# Mutating a minibinder against dynein axonemal intermediate chain 4

The surface covered on the target, dynein axonemal intermediate chain 4 from gobies (Gobiidae), is a set of strands and the loops around them. It offers backbone groups for hydrogen bonding, aromatic and aliphatic side chains for packing, and a few charges. The binder is a 78-residue minibinder.

Target sequence, possibly a single domain of the protein: MCIPQISINYIYLAGTRDGFIHLCSVFRPYFLETYEKHFLPVNSIEWSPFSPDLFLSCSSDWTVQLWRRDNPKPILGFSSSQTAVYGVRWSPKWPTVFAALKAEQLEIWDLKISILDPALVLKAGAVEFTSVQFCSEADTVVVGDTHGEVKVHQLHNLGVGSDGQVNNTQI

Starting binder: DRTIRSALPPFGPYITIAFPPDMRIDSEAVELIAAHAASIAAEQFRRRNGDDDDDELRRQLRRFRDRFRRQLLRIARR

A model of the two together, with the target as the first chain:
């Protein structure tokens, strides 16, 4: 009883060094879809925890891309500096919020605030950032660096109109 | 976290694999998924280097499959 529907739909996304993203099924000898936009290695991909049809990708081509599963063209691209993006993470709390990890900075994007610029940029300084993770309970992001240190930042005024920030984003 | 990420070494076939958050990966499926992901990695190598086999590359692809299998088992336990 437990898992007959899940086993029939073993799908996943696979990103390559050439910049391709493939939608794969383990039961089929072909790709279900190919998403072409990145032209350098795809460093990370993450499905939205809120919508089964959305995912983010990031690449050494300096960009984060937002995709719908049913569309081979990206919905939106995001770039704020000319440096590789090594990680991308959705917020577990706010559907329009994600983190983009670069060596020199961590960017927090909120699409309710802007699709052109990050809502927050945390500079690494003398180290390089290597990892990022959201914590679900405290609206907190955890960032690791090249010195093996972990920094914890609590995020305020995102996804919902707190402290007088504009709530009228169109997404 | 339903994503398996790999480092980007200068010379290996690397892929990043992301599973939907609501997909269950049972123990029966782990080997099938690991073999399929290894096949994708091997195809990326063949596109770059042709069909010639290399004992070091075979060893690297086997390590990739085994590492990926272990990561799948962690996801399956959740």
């Amino acid at each position: 009883m437990c898992i007959p529907q899940i086993s029939i739909n073993y799908i996943y996304l696979a990103g390559t060094r050439d910049g391709f993203i493939h939608l794969c099924s383990v039961f089929r000898p072909y790709f279900l879809e190919t998403y072409e936009k990145h032209f350098l290695p795809v460093n990370s991909i993450e499905w939205s925890p809120f919508s089964p049809d959305l995912f983010l990708s990031c690449s050494s081509d300096w960009t984060v891309q937002l995709w719908r599963r049913d569309n081979p063209k990206p919905i939106l691209g995001f770039s704020s500096s000319q440096t590789a993006v090594y990680g991308v993470r959705w917020s577990p709390k706010w559907p329009t919020v994600f983190a983009a990890l670069k060596a020199e900075q961590l960017e927090i994007w909120d699409l309710k605030i802007s699709i052109l610029d990050p809502a927050l940029v945390l500079k690494a300084g003398a180290v390089e950032f290597t990892s990022v993770q959201f914590c679900s309970e405290a609206d907190t992001v955890v960032v690791g660096d090249t010195h093996g240190e972990v920094k914890v930042h609590q995020l305020h005024n995102l996804g919902v109109g707190s402290d007088g920030q504009v709530n009228n984003t169109q997404i | 976290d339903r994503t398996i990420r790999s480092a980007l070494p200068p010379f290996g076939p690397y892929i990043t694999i992301a599973f939907p958050p609501d997909m269950r990966i049972d123990s029966e499926a782990v080997e099938l998924i690991a073999a399929h992901a290894a096949s994708i990695a091997a195809e990326q190598f063949r596109r770059r280097n042709g069909d010639d086999d290399d004992d070091e590359l075979r060893r690297q692809l086997r390590r990739f499959r085994d590492r990926f299998r272990r990561q799948l088992l962690r996801i399956a336990r959740r």

In the starting design, the binder's second strand pairs with the target backbone, T16 with target G15 and A18 with target L13. The loop that follows rests against target Y10, I11 and W47, while the binder's first helix covers target Y12, C24 and V26.

All structures and effects on binding here are computational predictions, not measurements. Each step mutates the baseline, meaning the best design so far. Residues belong to the binder unless labelled as the target's.

1. L32K changes a first-helix leucine that only grazes target F27. It yields a binder predicted to grip the target about as firmly as the baseline, so the mutation is not kept. The lysine lies against target V26, and contacts elsewhere shift: H36 gains target F31, for example, while P21 loses target W47. The gains and losses may cancel.

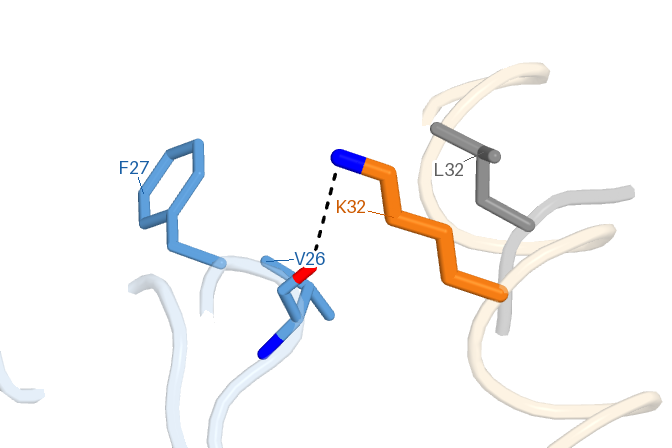
L32K beside target V26 and F27, with the old side chain in gray, the new one in orange and target residues in blue. These views use one predicted model apiece and draw its polar contacts as dashes; a bond that most other predictions lack is treated as absent in the text.

2. L8W replaces a first-strand leucine that has no lasting contact with the target. The variant is predicted to perform on par with the baseline, which stays in place. Tryptophan finds no steady partner either, although L32 now meets target V26. A larger hydrophobic side chain probably adds little where it has nothing to rest on.

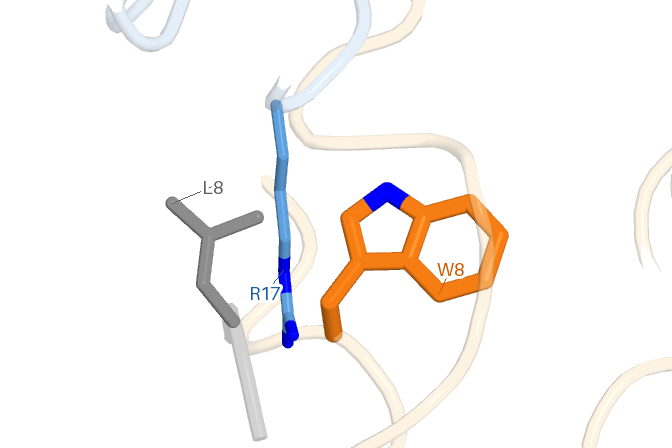
L8W with target R17, the old binder laid onto the new pose.

3. A18I alters the second-strand alanine that pairs with target L13, sits against target I45 and hydrogen bonds through its backbone to target W47. Predicted affinity is greatly diminished versus the baseline, and alanine stays. The variant cannot be placed reliably on the target, so its contacts are unknown. A plausible reason is that the branched side chain crowds a snug site and pushes the paired strands apart.

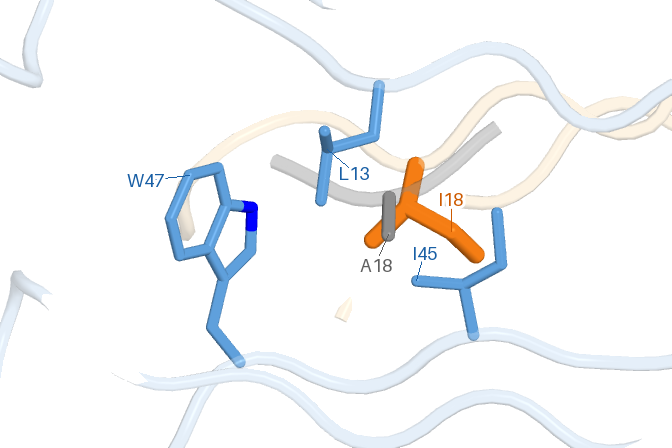
A18I with target L13, I45 and W47.

4. R24W exchanges a loop arginine that only brushes target Y10. The computed result for binding is parity with the baseline, and the mutation is set aside. Tryptophan makes the same faint contact, and L32 picks up target V26. This position seems too peripheral for the choice between a charge and a ring to matter.

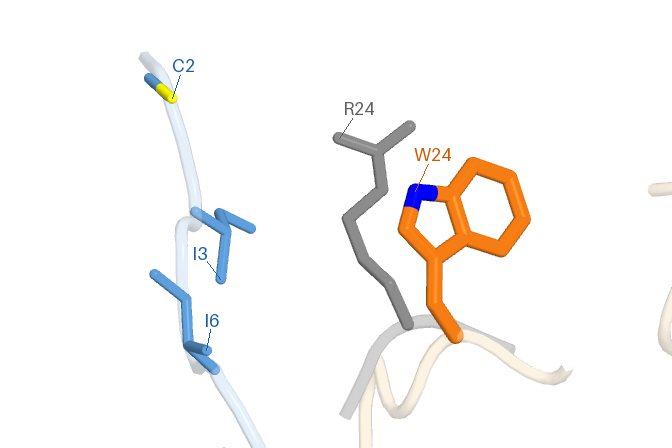
R24W with target C2, I3 and I6.

5. P21Q+R24M changes two loop residues, the proline resting on target W47 and the arginine at the edge of target Y10. Swap in both and the binder is expected to bind much like the baseline, so neither is kept. Q21 only skims target P49, and M24 skims target N9 and Y10. Elsewhere, Q44 gains a hydrogen bond to the target backbone and T3 loses one. The proline's packing appears dispensable.

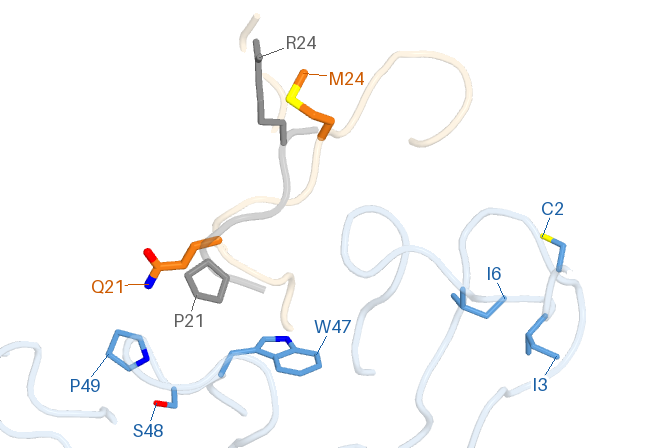
P21Q+R24M with target C2, I3, I6, W47, S48 and P49.

6. L32R returns to the helix leucine that grazes target F27. It yields a binder predicted to grip more firmly than the baseline, and it is carried forward. Arginine lies against target V26, while Y14 gains packing with target P41 and N43 and a hydrogen bond to the latter. Lysine also reaches target V26 and is also positive, so neither feature alone explains the gain. The difference may lie in the closer engagement of Y14, which lysine does not bring.

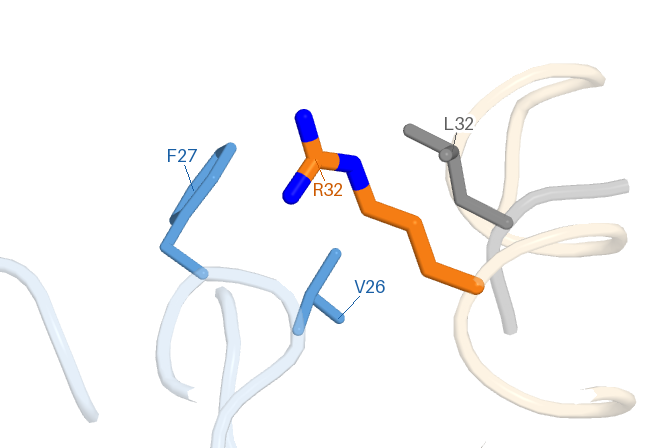
L32R with target V26 and F27.

7. F19D+R47A replaces a strand phenylalanine that rests on target Y12 and a helix arginine that forms a salt bridge with target D18. The variant is predicted to perform far worse than the baseline and is dropped. No trustworthy bound arrangement emerges. Putting a charge at a hydrophobic contact could be costly, as could removing the salt bridge, and this step cannot separate the two.

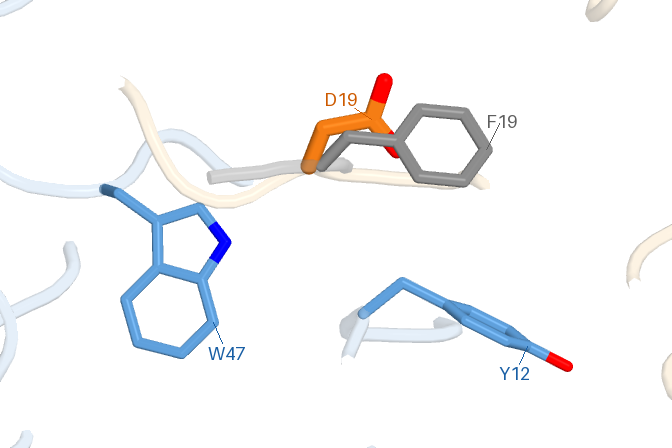
F19D with target Y12 and W47.

8. D1S changes the binder's first residue, which lies just within reach of target E46 and R89. Predicted affinity is retained, and the baseline is unchanged. Serine removes a negative side chain near target E46 and hydrogen bonds to that residue. Such a bond at a chain end probably earns little, since termini tend to be mobile and water competes for the same groups.

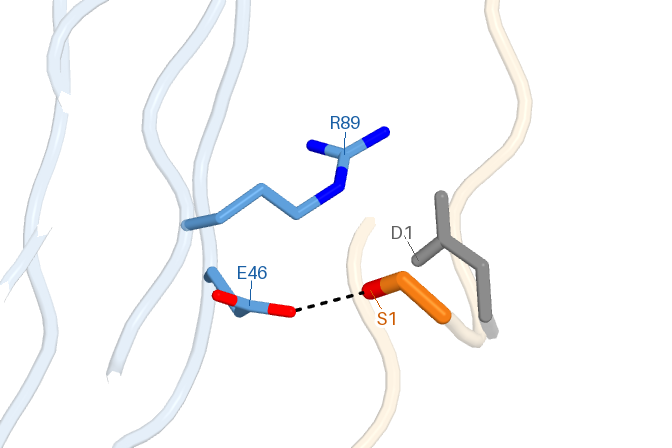
D1S with target E46 and R89.

9. Y14H alters a strand tyrosine that pairs with the backbone of target R17, lies against target R17, P41 and N43, and hydrogen bonds to target N43 and the backbone of target V42. The modelled result is parity with the baseline, so tyrosine stays. Histidine keeps these contacts except those with target N43, and H36 trades some packing for a hydrogen bond. A smaller polar ring apparently does most of the same work.

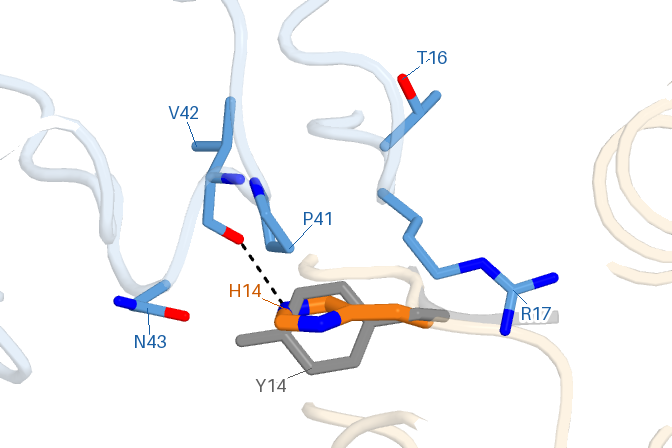
Y14H with target T16, R17, P41, V42 and N43.

10. I15V shortens a second-strand isoleucine in marginal contact with target G15. With this swap the design ends up a stronger binder in the prediction and becomes the baseline. Valine only grazes target A14 and G15. T3 regains a hydrogen bond to the backbone of target I45, lost in step 6, while Y14 stops packing against target N43. These small shifts do not clearly explain the gain.

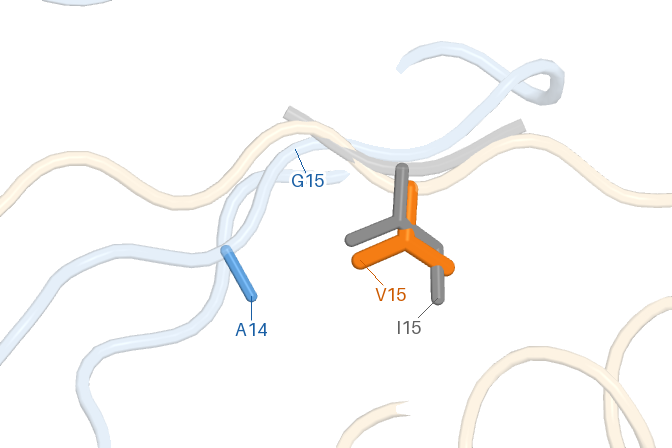
I15V with target A14 and G15.

11. R48Y replaces a helix arginine that forms a salt bridge with target D18. It yields a binder predicted to grip less firmly than the baseline, so arginine stays. Tyrosine rests on target R17 and hydrogen bonds to its backbone, and Q44 gains hydrogen bonds to target D18. These apparently fail to make up for the missing salt bridge and for the contacts Y14 loses with target P41, V42 and N43.

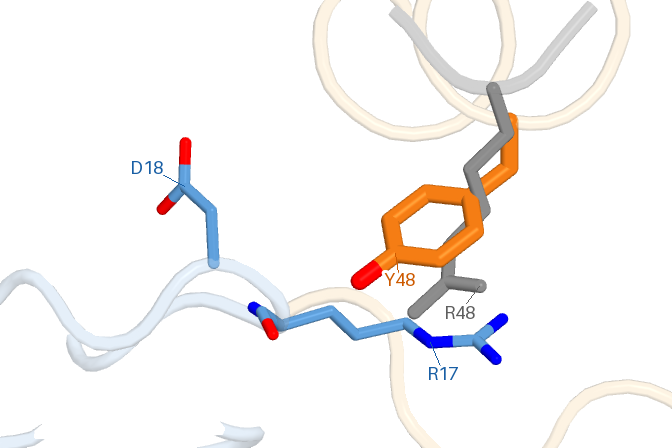
R48Y with target R17 and D18, the old binder laid onto the new pose.

12. P21N+D22G changes a loop proline that now only skims target W47, S48 and P49, and an aspartate that brushes target N9. The variant is predicted to perform worse than the baseline and is dropped. N21 lightly touches target I8 and P49, and G22 stays near target N9. Farther away, G12 loses its backbone hydrogen bond to target R17, and Y14 loses contacts with target P41 and V42. Step 5 tolerates losing the proline, so perhaps adding glycine as well loosens the loop too much, though neither mutation is tested alone.

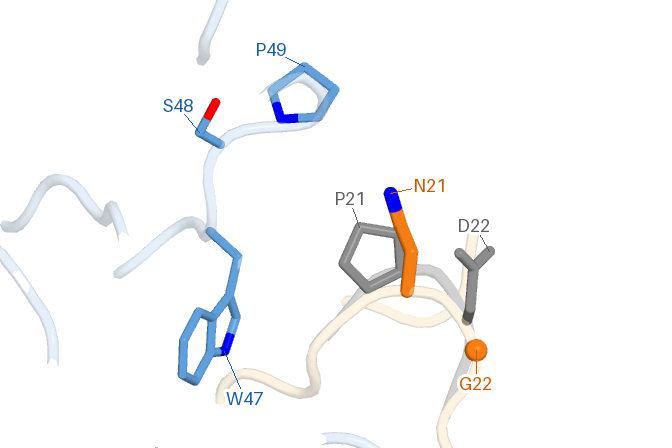
P21N+D22G with target W47, S48 and P49.

13. H36Q alters a helix histidine that hydrogen bonds to target Y12 and sits against target C24 and F31. Computed affinity holds at the level of the baseline, which keeps its histidine. Glutamine makes only glancing contact with those residues and target P29. The contacts do not explain why this costs so little, unless the rest of the interface bears most of the load.

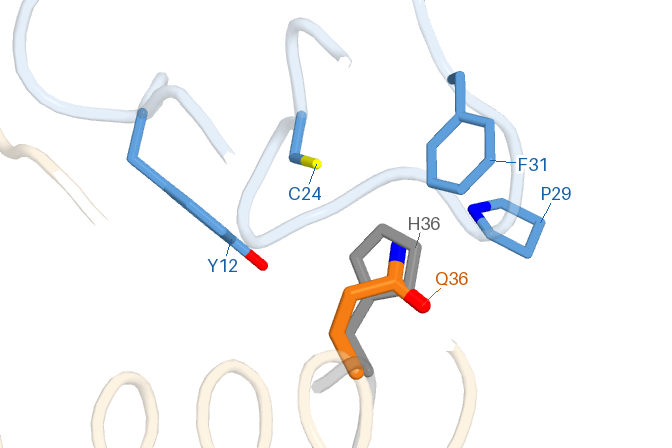
H36Q with target Y12, C24, P29 and F31.

14. T16V+I17V changes neighbours in the second strand. The threonine pairs with target G15 and hydrogen bonds to the backbone of target V42, and the isoleucine rests on target Y12 and A14. The predicted result is a gain in binding over the baseline, and both mutations are carried forward. V16 keeps the backbone pairing and trades the other hydrogen bond for packing against target N43 and S44, while V17 keeps the isoleucine's partners. Compact, strand-favoring valines may fit this stretch more closely, but neither can be credited separately.

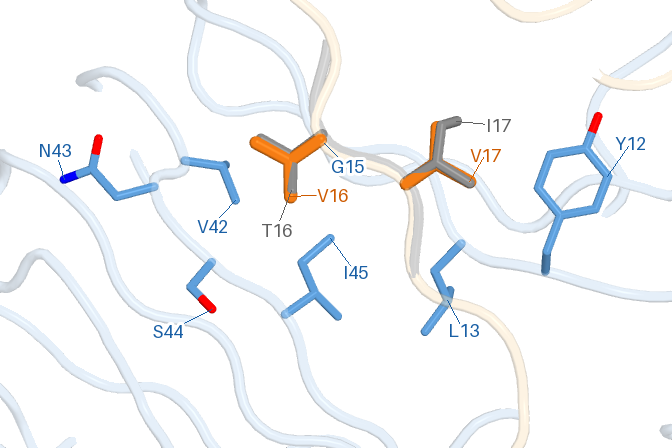
T16V+I17V with target Y12, L13, G15, V42, N43, S44 and I45.

15. M23F replaces a loop methionine lying against target N9 and Y10. Swap it in and the design is expected to be a weaker binder than the baseline, so methionine stays. Phenylalanine keeps those partners and adds target I11, Y12 and V26, and R24 pairs with the backbone of target N9. However, R48 loses its salt bridge with target D18. The rigid ring may shift the binder, adding local contact at the expense of the fit elsewhere.

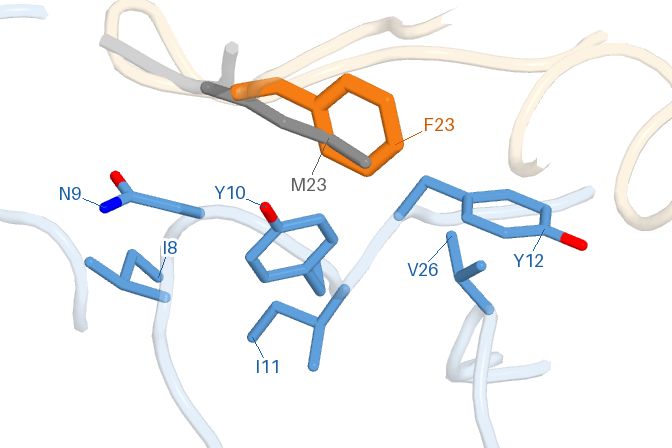
M23F with target I8, N9, Y10, I11, Y12 and V26.

16. F19L changes the strand phenylalanine that rests on target Y12. It yields a binder predicted to grip about as firmly as the baseline, and it is not kept. Leucine covers the same tyrosine, P20 and P21 gain packing with target Y12 and W47 respectively, and V16 loses target S44. Hydrophobic bulk seems sufficient here, with or without an aromatic ring.

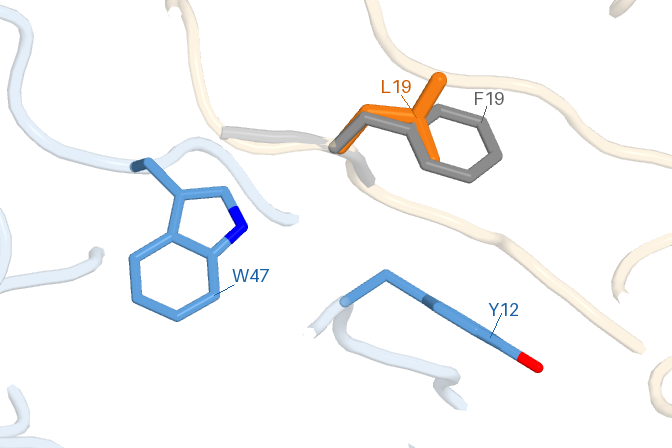
F19L with target Y12 and W47.

The best design overall carries L32R+I15V+T16V+I17V. It is predicted to bind far better than the starting design, and its interface is modelled with confidence.

Final binder: DRTIRSALPPFGPYVVVAFPPDMRIDSEAVERIAAHAASIAAEQFRRRNGDDDDDELRRQLRRFRDRFRRQLLRIARR

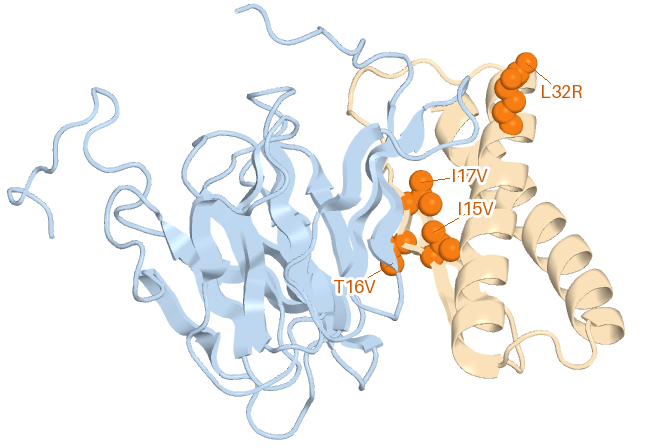
The whole final complex, with the target in pale blue, the binder in pale orange and the side chains that differ from the start as orange spheres.

Against this target, the predictions favor a binder whose second strand pairs closely with the backbone of target L13 and G15. Valines suit positions 15 to 17, and position 18 does far better with small alanine than with isoleucine. Position 14 takes a polar ring, tyrosine or histidine, that reaches target P41 and V42. Position 19 takes a hydrophobic side chain, phenylalanine or leucine, over target Y12. On the first helix, the predictions favor arginine at 32 against target V26 and F27, and keeping the arginines at 47 and 48 beside target D18, with more direct evidence for 48.

The changes predicted to weaken binding are bulk at 18, aspartate at 19 combined with loss of R47, aromatic rings at 23 or 48, and asparagine with glycine at 21 and 22. The substitutions tried at 1, 8, 24 and 36 make little difference. Added contacts appear useful only when the strand pairing and the salt bridges survive them.